The target is a DUF5655 domain-containing protein from unclassified Bacteroidota.

Target sequence: MIKAYFNNINEVISSFASIIKRFTKTEKTYSIQKGYIKGEIVFNDDSTLSFMELKDISEKQKIKYRYHFMNNENSLIFRYDNAEHYHEISTFPHHKHLTNNIVESLEPELIDIMIEIYKTRYK

Starting antibody Fv, with heavy (HC) and light (LC) chains each numbered sequentially: VH: EVQLVQSGGGLVKPGGSLRLSCAASGIDEGFLLDSWVRQAPGKGLEWVSVIAVAGSTNYADSVKGRFTISRDNSKNTLYLQMNSLRAEDTAVYYCARRVFKRRKGKSEYYWGQGTLVTVSS VL: DIQMTQSPSSLSASVGDRVTITCRASQSEDIILNWYQQKPGKAPKLLIYATDVLQSGVPSRFSGSGSETEFTLTISSLHPDDFATYYCQQSNFNPRYTFGQGTKVEIK

Predicted starting complex, target first:
């Protein structure tokens, strides 16, 4: 079950292969339902996405996630995470960092992140 | 509730052209990977082409340069333009479309019912 | 390109038999391996994806296993509805797909 979830992450990455220069990925399985995945994707323009997910398939939301996107100079473009720092936003604990502010966001999937990157930098 | 409706098949002479269509309904999210798979009479399944969500394409060597896969996202429709058709292209053509389901972070797989292409003098 | 070789190409079996179909890849790249069932005049039906994950609505008598270059579909106890042709299918990162040649399971 968690192995199918990790395979789905691989399929998402593969579906954007045309804009990816290289990537690395590490998986850890804690049970048939729970695991951890971490990766780094370098895009053709040398921007990077670092991501991690702590996932339990029995839960509706990811326990923990971070999607951190930087330009070719390692400056933040955006970050999505669910760290419990911004209790006042309506989407708590989910939020998005931009260069200079924090905005509301729903919990993303990796495909949502990849679509955002594709649309803003390659389309 | 997702439905794929295929159209555009038929009889055509060698050297001719056809365009196959695969329209989707019941979709509230995007397609991840879209492909065409064919099956000649009495034969096995053969992959033909794929188009990824980012727009990159790949083709089987047997059709490269003659077939073009494309997609119109405004119509949720996948196409296969087939040119310079040969007798060995005679087959039932299936569209196979993967939809990403947000809640589970999983792809779901849908197949059309197939459309027959016959290339014959 | 990765070649997928299925064995056997056909087999005869009785209801209740255990059936095993093997699929071998020509290379040991990162392979996503799926299994399909097809009946005459019908589109293929996905049974198993990612080597061993059962598709929703598929009976638990179907199971998959394998790694690297060798993969197996097992039907633990054959039912009348299981007489069909079975295909393995791989995809790689870039993506390209390859089907095995198929295994026809016939009633004995």
């Amino acid at each position: 079950m968690i192995k199918a979830y990790f395979n789905n992450i691989n399929e998402v990455i593969s579906s954007f292969a045309s804009i990816i220069k290289r990537f690395t990925k590490t998986e850890k399985t804690y049970s048939i339902q729970k695991g951890y995945i971490k990766g780094e994707i370098v895009f053709n323009d040398d921007s990077t996405l670092s991501f991690m997910e702590l996932k339990d398939i029995s839960e509706k939301q990811k326990i923990k996630y971070r999607y951190h996107f930087m330009n070719n100079e390692n400056s933040l473009i955006f970050r999505y995470d669910n760290a419990e720092h911004y209790h006042e936003i309506s989407t708590f604990p989910h939020h998005k960092h931009l260069t200079n502010n924090i905005v509301e966001s729903l919990e993303p999937e990796l495909i949502d992140i990849m679509i955002e990157i594709y649309k803003t930098r390659y389309k | 509730e997702v439905q794929l409706v295929q159209s555009g098949g038929g009889l055509v002479k060698p050297g001719g052209s056809l365009r196959l269509s695969c329209a989707a309904s019941g979709i509230d999210e995007g397609f991840l990977l879209d492909s065409w798979v064919r099956q000649a009479p009495g034969k096995g399944l053969e992959w033909v082409s794929v188009i990824a969500v980012a727009g990159s394409t790949n083709y089987a060597d047997s059709v490269k340069g003659r077939f073009t896969i494309s997609r119109d996202n405004s119509k949720n429709t996948l196409y296969l333009q087939m040119n310079s058709l040969r007798a060995e292209d005679t087959a039932v053509y299936y569209c196979a479309r993967r939809v990403f389901k947000r809640r589970k972070g999983k792809s779901e797989y849908y197949w059309g019912q197939g459309t027959l292409v016959t290339v014959s003098s | 390109d990765i070649q997928m070789t299925q064995s056997p190409s056909s087999l005869s079996a009785s209801v209740g038999d255990r059936v095993t179909i093997t699929c071998r890849a020509s290379q040991s790249e990162d392979i996503i391996l799926n299994w399909y069932q097809q009946k005459p005049g019908k589109a293929p039906k996905l049974l198993i994806y990612a080597t061993d994950v059962l598709q929703s609505g598929v009976p638990s008598r179907f199971s998959g296993s394998g790694s690297e270059t060798e993969f197996t579909l097992t039907i633990s106890s054959l039912h009348p509805d299981d007489f069909a042709t079975y295909y393995c299918q791989q995809s790689n990162f870039n993506p390209r797909y390859t089907f095995g040649q198929g295994t026809k399971v016939e009633i004995k």

Every structure and every effect on binding described here comes from computation, not from an experiment.

## Mutant 1: LC Pro95Arg

LC Pro95, in CDR-L3, only grazes target Ser14. With arginine here, the mutant scores far below the starting design, which remains the working design. No reliable binding pose emerges. Since proline makes so little contact, its value may lie in shaping the loop that holds LC Phe93 against the target.

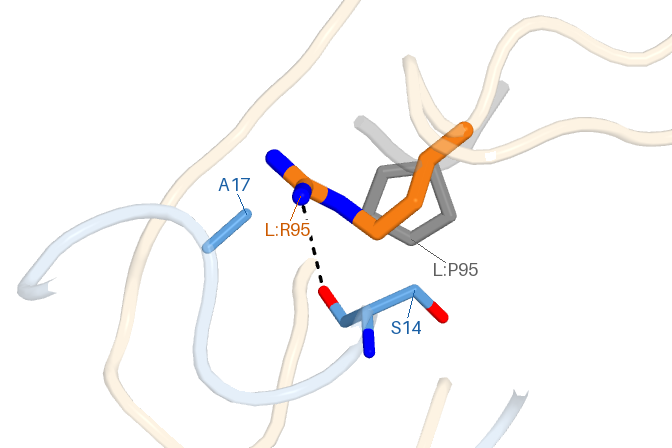
LC Pro95Arg near target Ser14 and Ala17, with the old side chain gray, the new one orange and target residues blue. In every panel, a dashed line is a polar contact in that particular model; the description keeps to bonds found in a majority of the models.

## Mutant 2: HC Leu32Val

HC Leu32, in CDR-H1, rests against target Val12, Ser15 and Ile111. Valine is predicted to weaken binding greatly and is not kept. The complex cannot be modelled with confidence. Valine is hydrophobic too, but it is shorter and branches next to the backbone, so it may fail to reach the same surface.

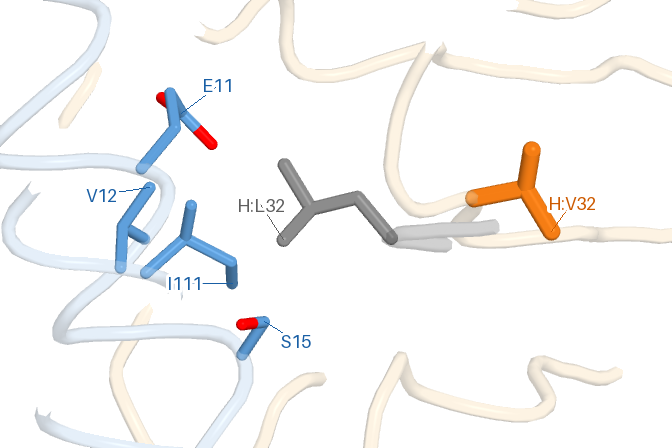
HC Leu32Val beside target Glu11, Val12, Ser15 and Ile111.

## Mutant 3: HC Ser56Leu

In CDR-H2, HC Ser56 makes only slight contact with target Ser18. The leucine mutant is predicted to bind better and becomes the working design.

HC Leu56 now lies against target Ser18, and the larger side chain probably covers helix surface that serine leaves open. Elsewhere, LC Tyr49 gains contact with target Ala4, while HC Leu32 loses contact with target Ile111.

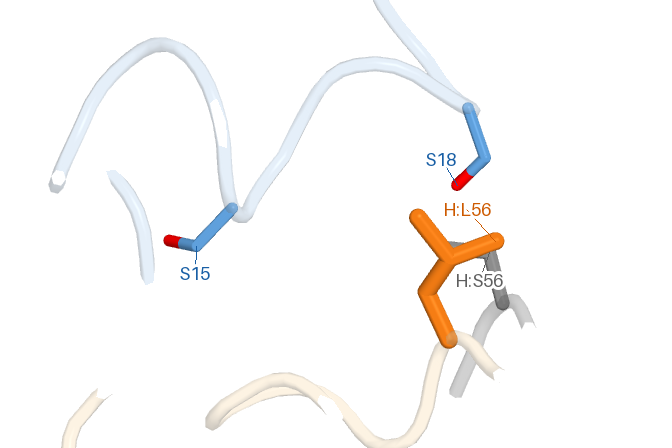
HC Ser56Leu with target Ser15 and Ser18.

## Mutant 4: HC Leu32Arg + HC Lys106Arg

HC Leu32 now contacts target Glu11, Val12 and Ser15, and HC Lys106, in CDR-H3, has a backbone hydrogen bond to target Asn8. Changing both to arginine is computed to be highly unfavorable, so the working design stands.

The resulting pose is too uncertain to interpret. A charged group may fit poorly where leucine meets target Val12, whereas lysine to arginine is conservative, but the two effects cannot be separated here.

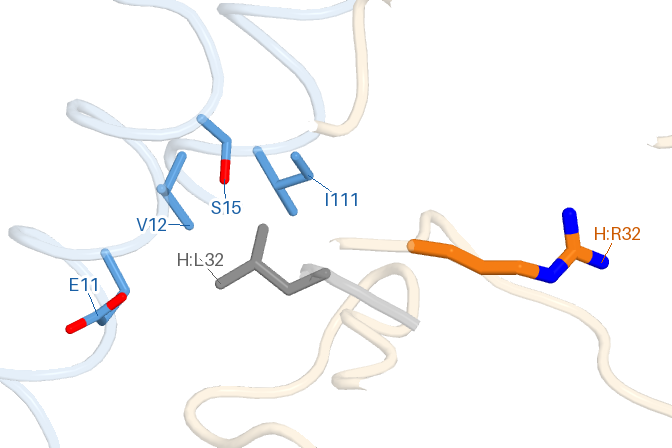
HC Leu32Arg among target Glu11, Val12, Ser15 and Ile111.

## Mutant 5: LC Tyr49Asp

LC Tyr49 is a framework residue that lies against target Ala4 and Asn7. Aspartate is expected to hurt badly, and tyrosine stays. The antibody has no dependable placement on the target. A small, charged side chain probably cannot replace the ring's broad surface, which suggests that framework contacts can matter alongside those of the CDRs.

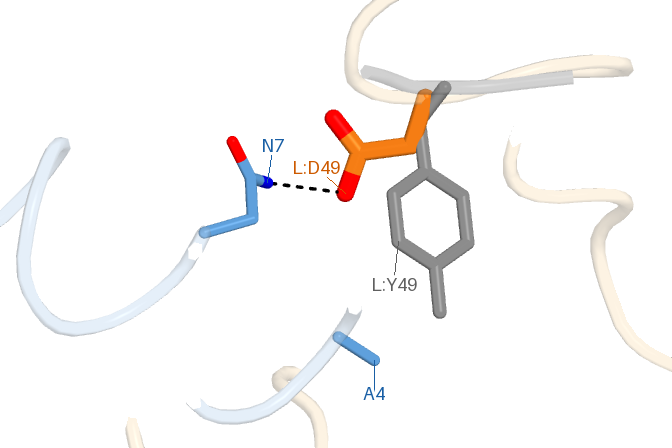
LC Tyr49Asp next to target Ala4 and Asn7.

## Mutant 6: HC Leu32Met

Methionine, flexible and similar in size, replaces the leucine that touches target Glu11, Val12 and Ser15. This mutant scores far below the working design and is dropped. With no trustworthy pose, contacts cannot explain the result, though leucine's branched shape may matter as well as its hydrophobicity.

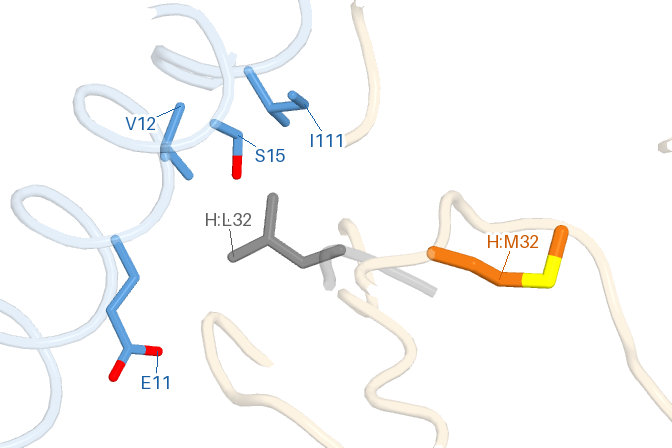
HC Leu32Met with target Glu11, Val12, Ser15 and Ile111.

## Mutant 7: HC Ala54Leu

HC Ala54, in CDR-H2, sits against two aromatic target residues, Phe16 and Tyr118. Leucine is predicted to strengthen binding and is carried forward.

It keeps both contacts and also reaches target Ile19. These residues form a largely nonpolar patch that apparently has room for more than a methyl group. Burying more of it is the likely source of the gain.

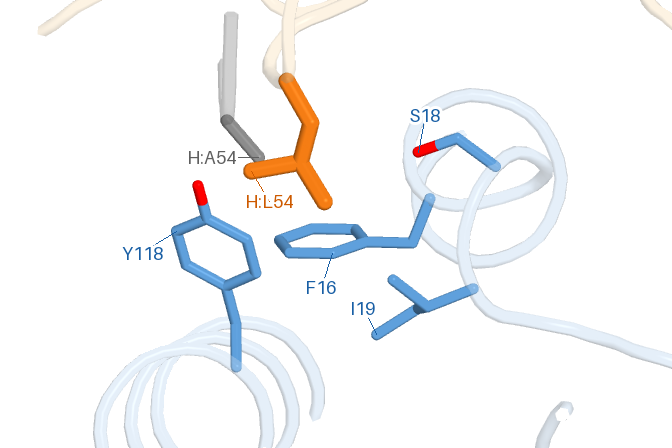
HC Ala54Leu beside target Phe16, Ser18, Ile19 and Tyr118.

## Mutant 8: HC Gly30Glu

HC Gly30, in CDR-H1, has no consistent contact with the target. The glutamate mutant is predicted to bind worse, leaving the working design unchanged.

HC Glu30 just brushes target Ile115, and HC Gly105 gains a backbone hydrogen bond to target Asn8. In this background, placing a charge near a nonpolar residue, or losing glycine's flexibility, may cost more than those contacts return.

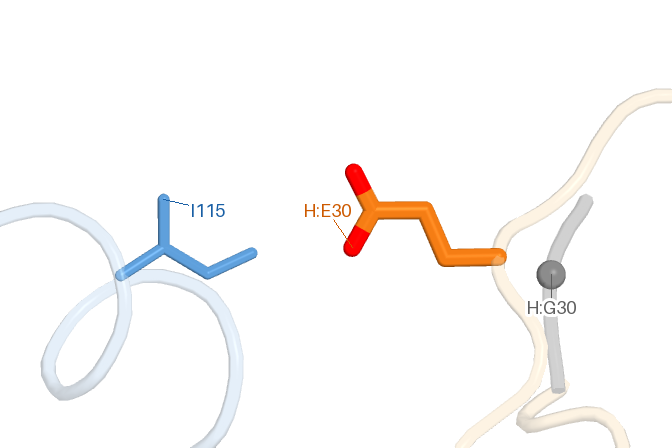
HC Gly30Glu near target Ile115.

## Mutant 9: HC Phe100Asn

The ring of HC Phe100, in CDR-H3, leans on target Val12 and Ile111. Exchanging it for asparagine is computed to be favorable, and this mutant becomes the working design.

HC Asn100 trades that packing for a hydrogen bond to target Asn8, and HC Tyr109 gains one to target Asn7. The smaller amide may let the loop settle against this polar stretch of helix. A hydrophobic contact is therefore not always the best use of a position.

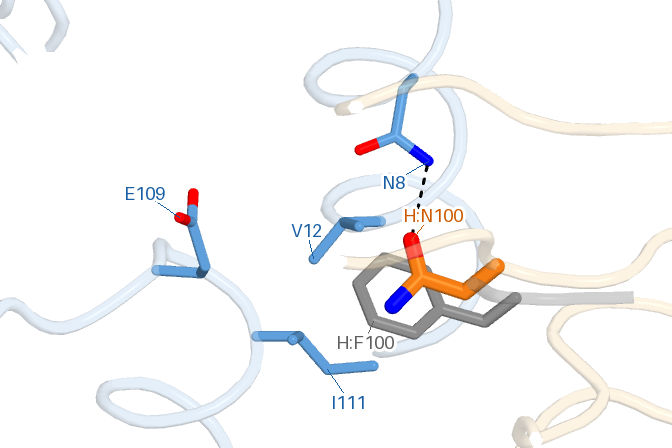
HC Phe100Asn among target Asn8, Val12, Glu109 and Ile111.

## Mutant 10: HC Leu32Met

Methionine is now tested in a design carrying HC Leu54 and Asn100, where HC Leu32 still touches target Glu11, Val12 and Ser15. The mutant scores below the working design, and leucine is retained.

The drop is smaller than before, but HC Met32 holds no stable target contact. This supports the idea that a flexible, unbranched chain fits the site less well.

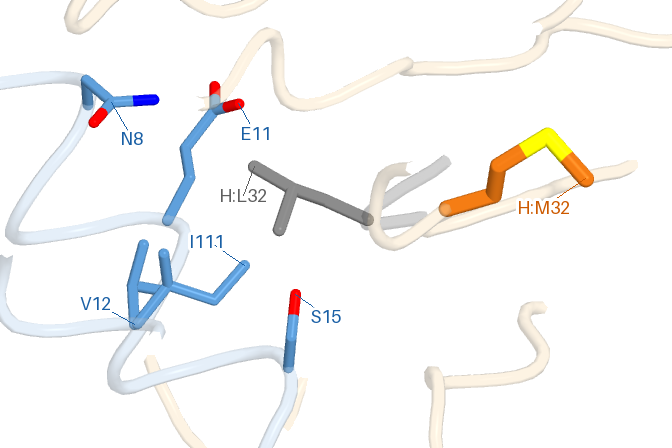
HC Leu32Met with target Asn8, Glu11, Val12, Ser15 and Ile111.

## Mutant 11: HC Tyr109His

HC Tyr109, in CDR-H3, hydrogen-bonds to target Asn7 and Glu11. Histidine is expected to hurt and is not adopted.

Both bonds disappear, leaving a glancing contact with target Glu11, and HC Leu32 loses its packing against target Val12. Histidine can form hydrogen bonds, but it probably falls short of the spot that the tyrosine hydroxyl occupies.

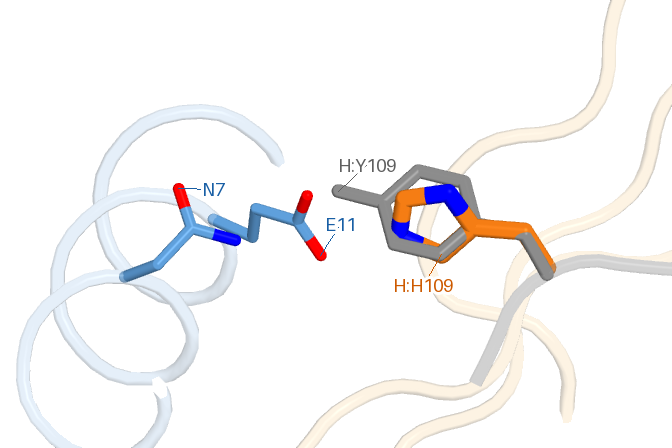
HC Tyr109His next to target Asn7 and Glu11.

## Mutant 12: HC Leu32Pro

Proline takes the place of HC Leu32 opposite target Glu11, Val12 and Ser15. The mutant is predicted to bind far worse and is discarded. No convincing complex is found. Proline removes a backbone NH and restricts the backbone, so it may distort CDR-H1 as well as sacrifice leucine's reach.

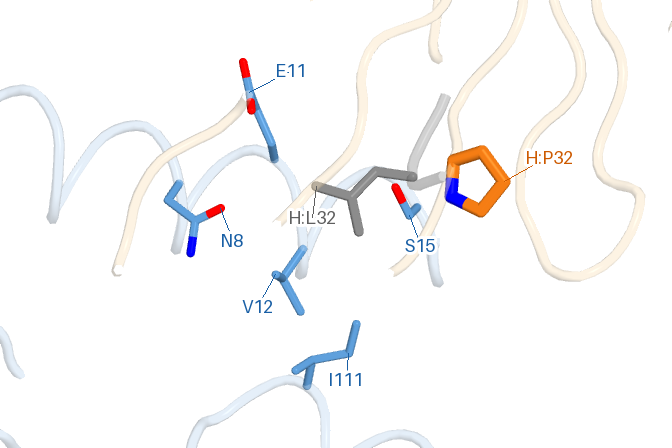
HC Leu32Pro beside target Asn8, Glu11, Val12, Ser15 and Ile111.

## Mutant 13: HC Val53Arg

HC Val53, in CDR-H2, contacts target Ser15 and Phe16. The arginine mutant scores about level with the working design and does not replace it.

HC Arg53 preserves both contacts, probably through its aliphatic stem, and its backbone hydrogen-bonds to the backbone of target Ser15. HC Lys106 also gains a backbone hydrogen bond to target Asn8. The cost of confining a long, charged side chain may cancel these additions.

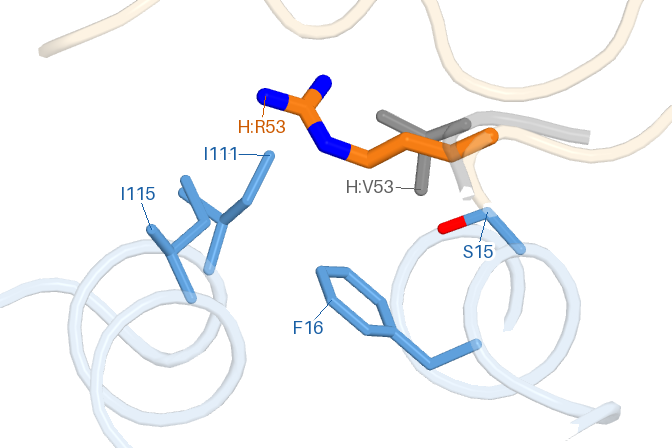
HC Val53Arg with target Ser15, Phe16, Ile111 and Ile115.

## Mutant 14: HC Arg98Lys

In CDR-H3, HC Arg98 lies against target Glu11 and forms a salt bridge with it. Lysine is computed to be roughly neutral, so arginine stays.

HC Lys98 maintains both interactions, suggesting that positive charge is the main requirement. Nearby, HC Arg102 gains contact with target Ile111 and HC Lys106 a backbone hydrogen bond to target Asn8, while HC Ser107 loses its hydrogen bond to target Glu11.

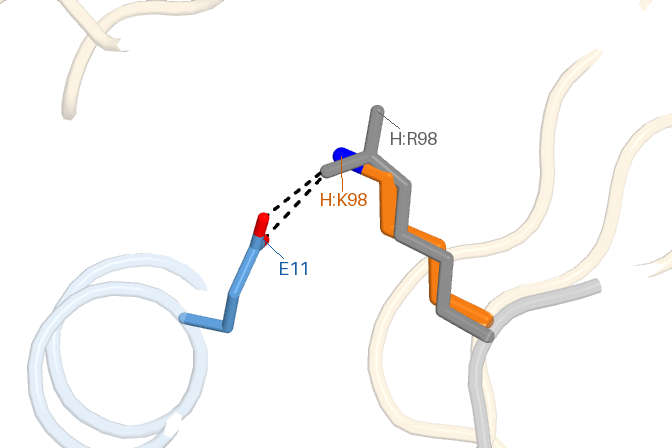
HC Arg98Lys next to target Glu11.

## Mutant 15: HC Gly30Glu + HC Val53Arg

This mutant changes HC Gly30, which has no lasting target contact, together with HC Val53, which touches target Ser15 and Phe16. The pair is predicted to strengthen binding, and both mutations enter the working design.

HC Arg53 again has the packing and backbone hydrogen bond of the single mutant, and now also reaches target Ile115. HC Glu30 skims target Ile111 and Ile115, and HC Leu33 gains contact with target Ser14. Lost are the hydrogen bond from HC Ser107 to target Glu11 and a backbone hydrogen bond between LC Asn92 and target Ser14.

On the same background, the glutamate alone scores lower and the arginine alone is neutral, so the gain belongs to the combination. Their opposite charges may balance each other near the nonpolar target surface, although this is only an inference.

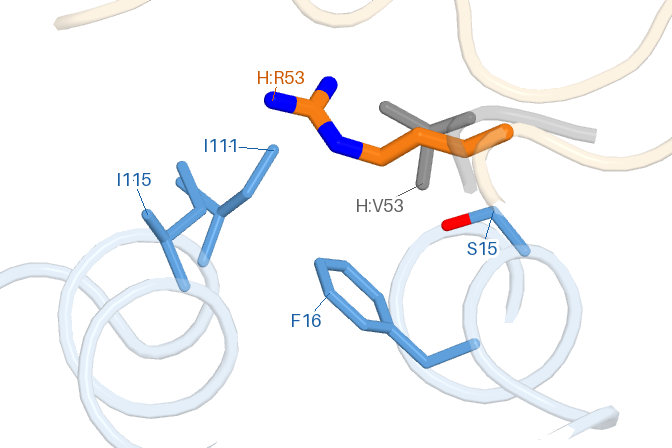
HC Val53Arg among target Ser15, Phe16, Ile111 and Ile115.

## Mutant 16: HC Tyr109Val

HC Tyr109 still hydrogen-bonds to target Asn7 and Glu11. Valine is predicted to weaken binding, and the working design is unchanged.

HC Val109 makes no persistent target contact, and LC Phe93 loses contact with target Ile13. A new salt bridge from HC Arg103 to target Glu109 and a restored hydrogen bond from HC Ser107 to target Glu11 do not compensate. As with histidine, the likely cause is the loss of a hydroxyl that reaches the helix.

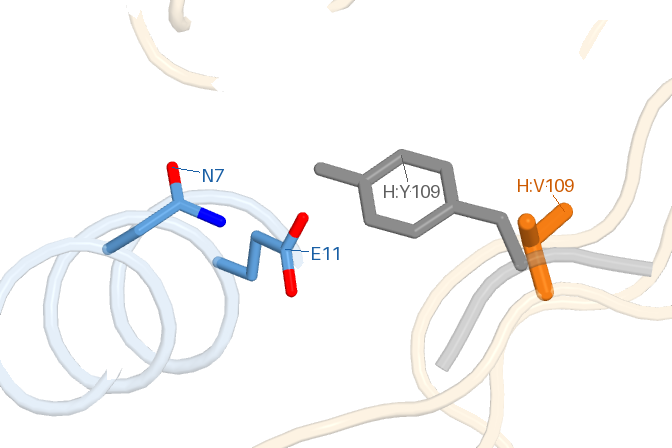
HC Tyr109Val near target Asn7 and Glu11.

## The final design and what the target wants

The best design is mutant 15, which carries HC Gly30Glu + Val53Arg + Ala54Leu + Ser56Leu + Phe100Asn and an unchanged LC. It scores far above the starting design, and its interface is modelled with confidence.

Final sequences: VH: EVQLVQSGGGLVKPGGSLRLSCAASGIDEEFLLDSWVRQAPGKGLEWVSVIARLGLTNYADSVKGRFTISRDNSKNTLYLQMNSLRAEDTAVYYCARRVNKRRKGKSEYYWGQGTLVTVSS VL: DIQMTQSPSSLSASVGDRVTITCRASQSEDIILNWYQQKPGKAPKLLIYATDVLQSGVPSRFSGSGSETEFTLTISSLHPDDFATYYCQQSNFNPRYTFGQGTKVEIK

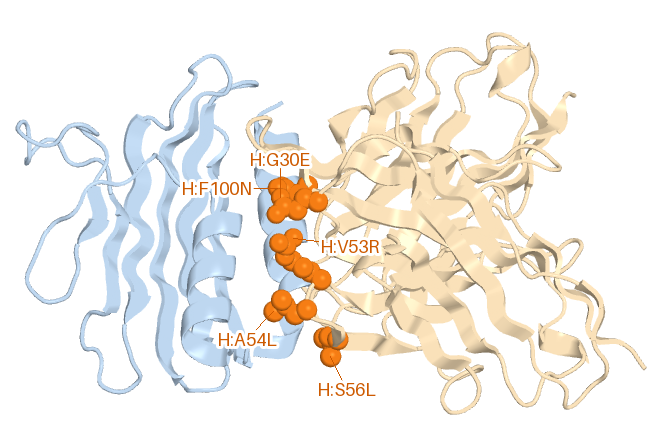
The whole final complex, with the target pale blue, the binder pale orange and side chains that differ from the start as orange spheres.

Along the polar stretch of target Asn7, Asn8 and Glu11, the predictions favor well-placed polar partners: asparagine at HC 100, tyrosine at HC 109, and either arginine or lysine at HC 98.

Farther along, they favor fuller packing, with leucine at HC 54 against target Phe16, Ile19 and Tyr118, and leucine at HC 56 against target Ala17 and Ser18. Arginine at HC 53 covers target Ser15, Phe16 and Ile115, but its predicted benefit appears only with glutamate at HC 30. LC Phe93 on target Asn10, Ile13, Ser14 and Phe23 also forms part of the modelled interface, as do salt bridges from HC Arg102 to target Asp112 and from LC Asp52 to target Lys3, though no mutant tests them directly.

The predictions argue against shortening HC Tyr109 or adding HC Glu30 alone. Most strongly, they favor keeping HC Leu32, LC Tyr49 and LC Pro95: the charged replacements tried at those LC positions are computed to be very costly, and at HC 32 even valine and methionine score below leucine.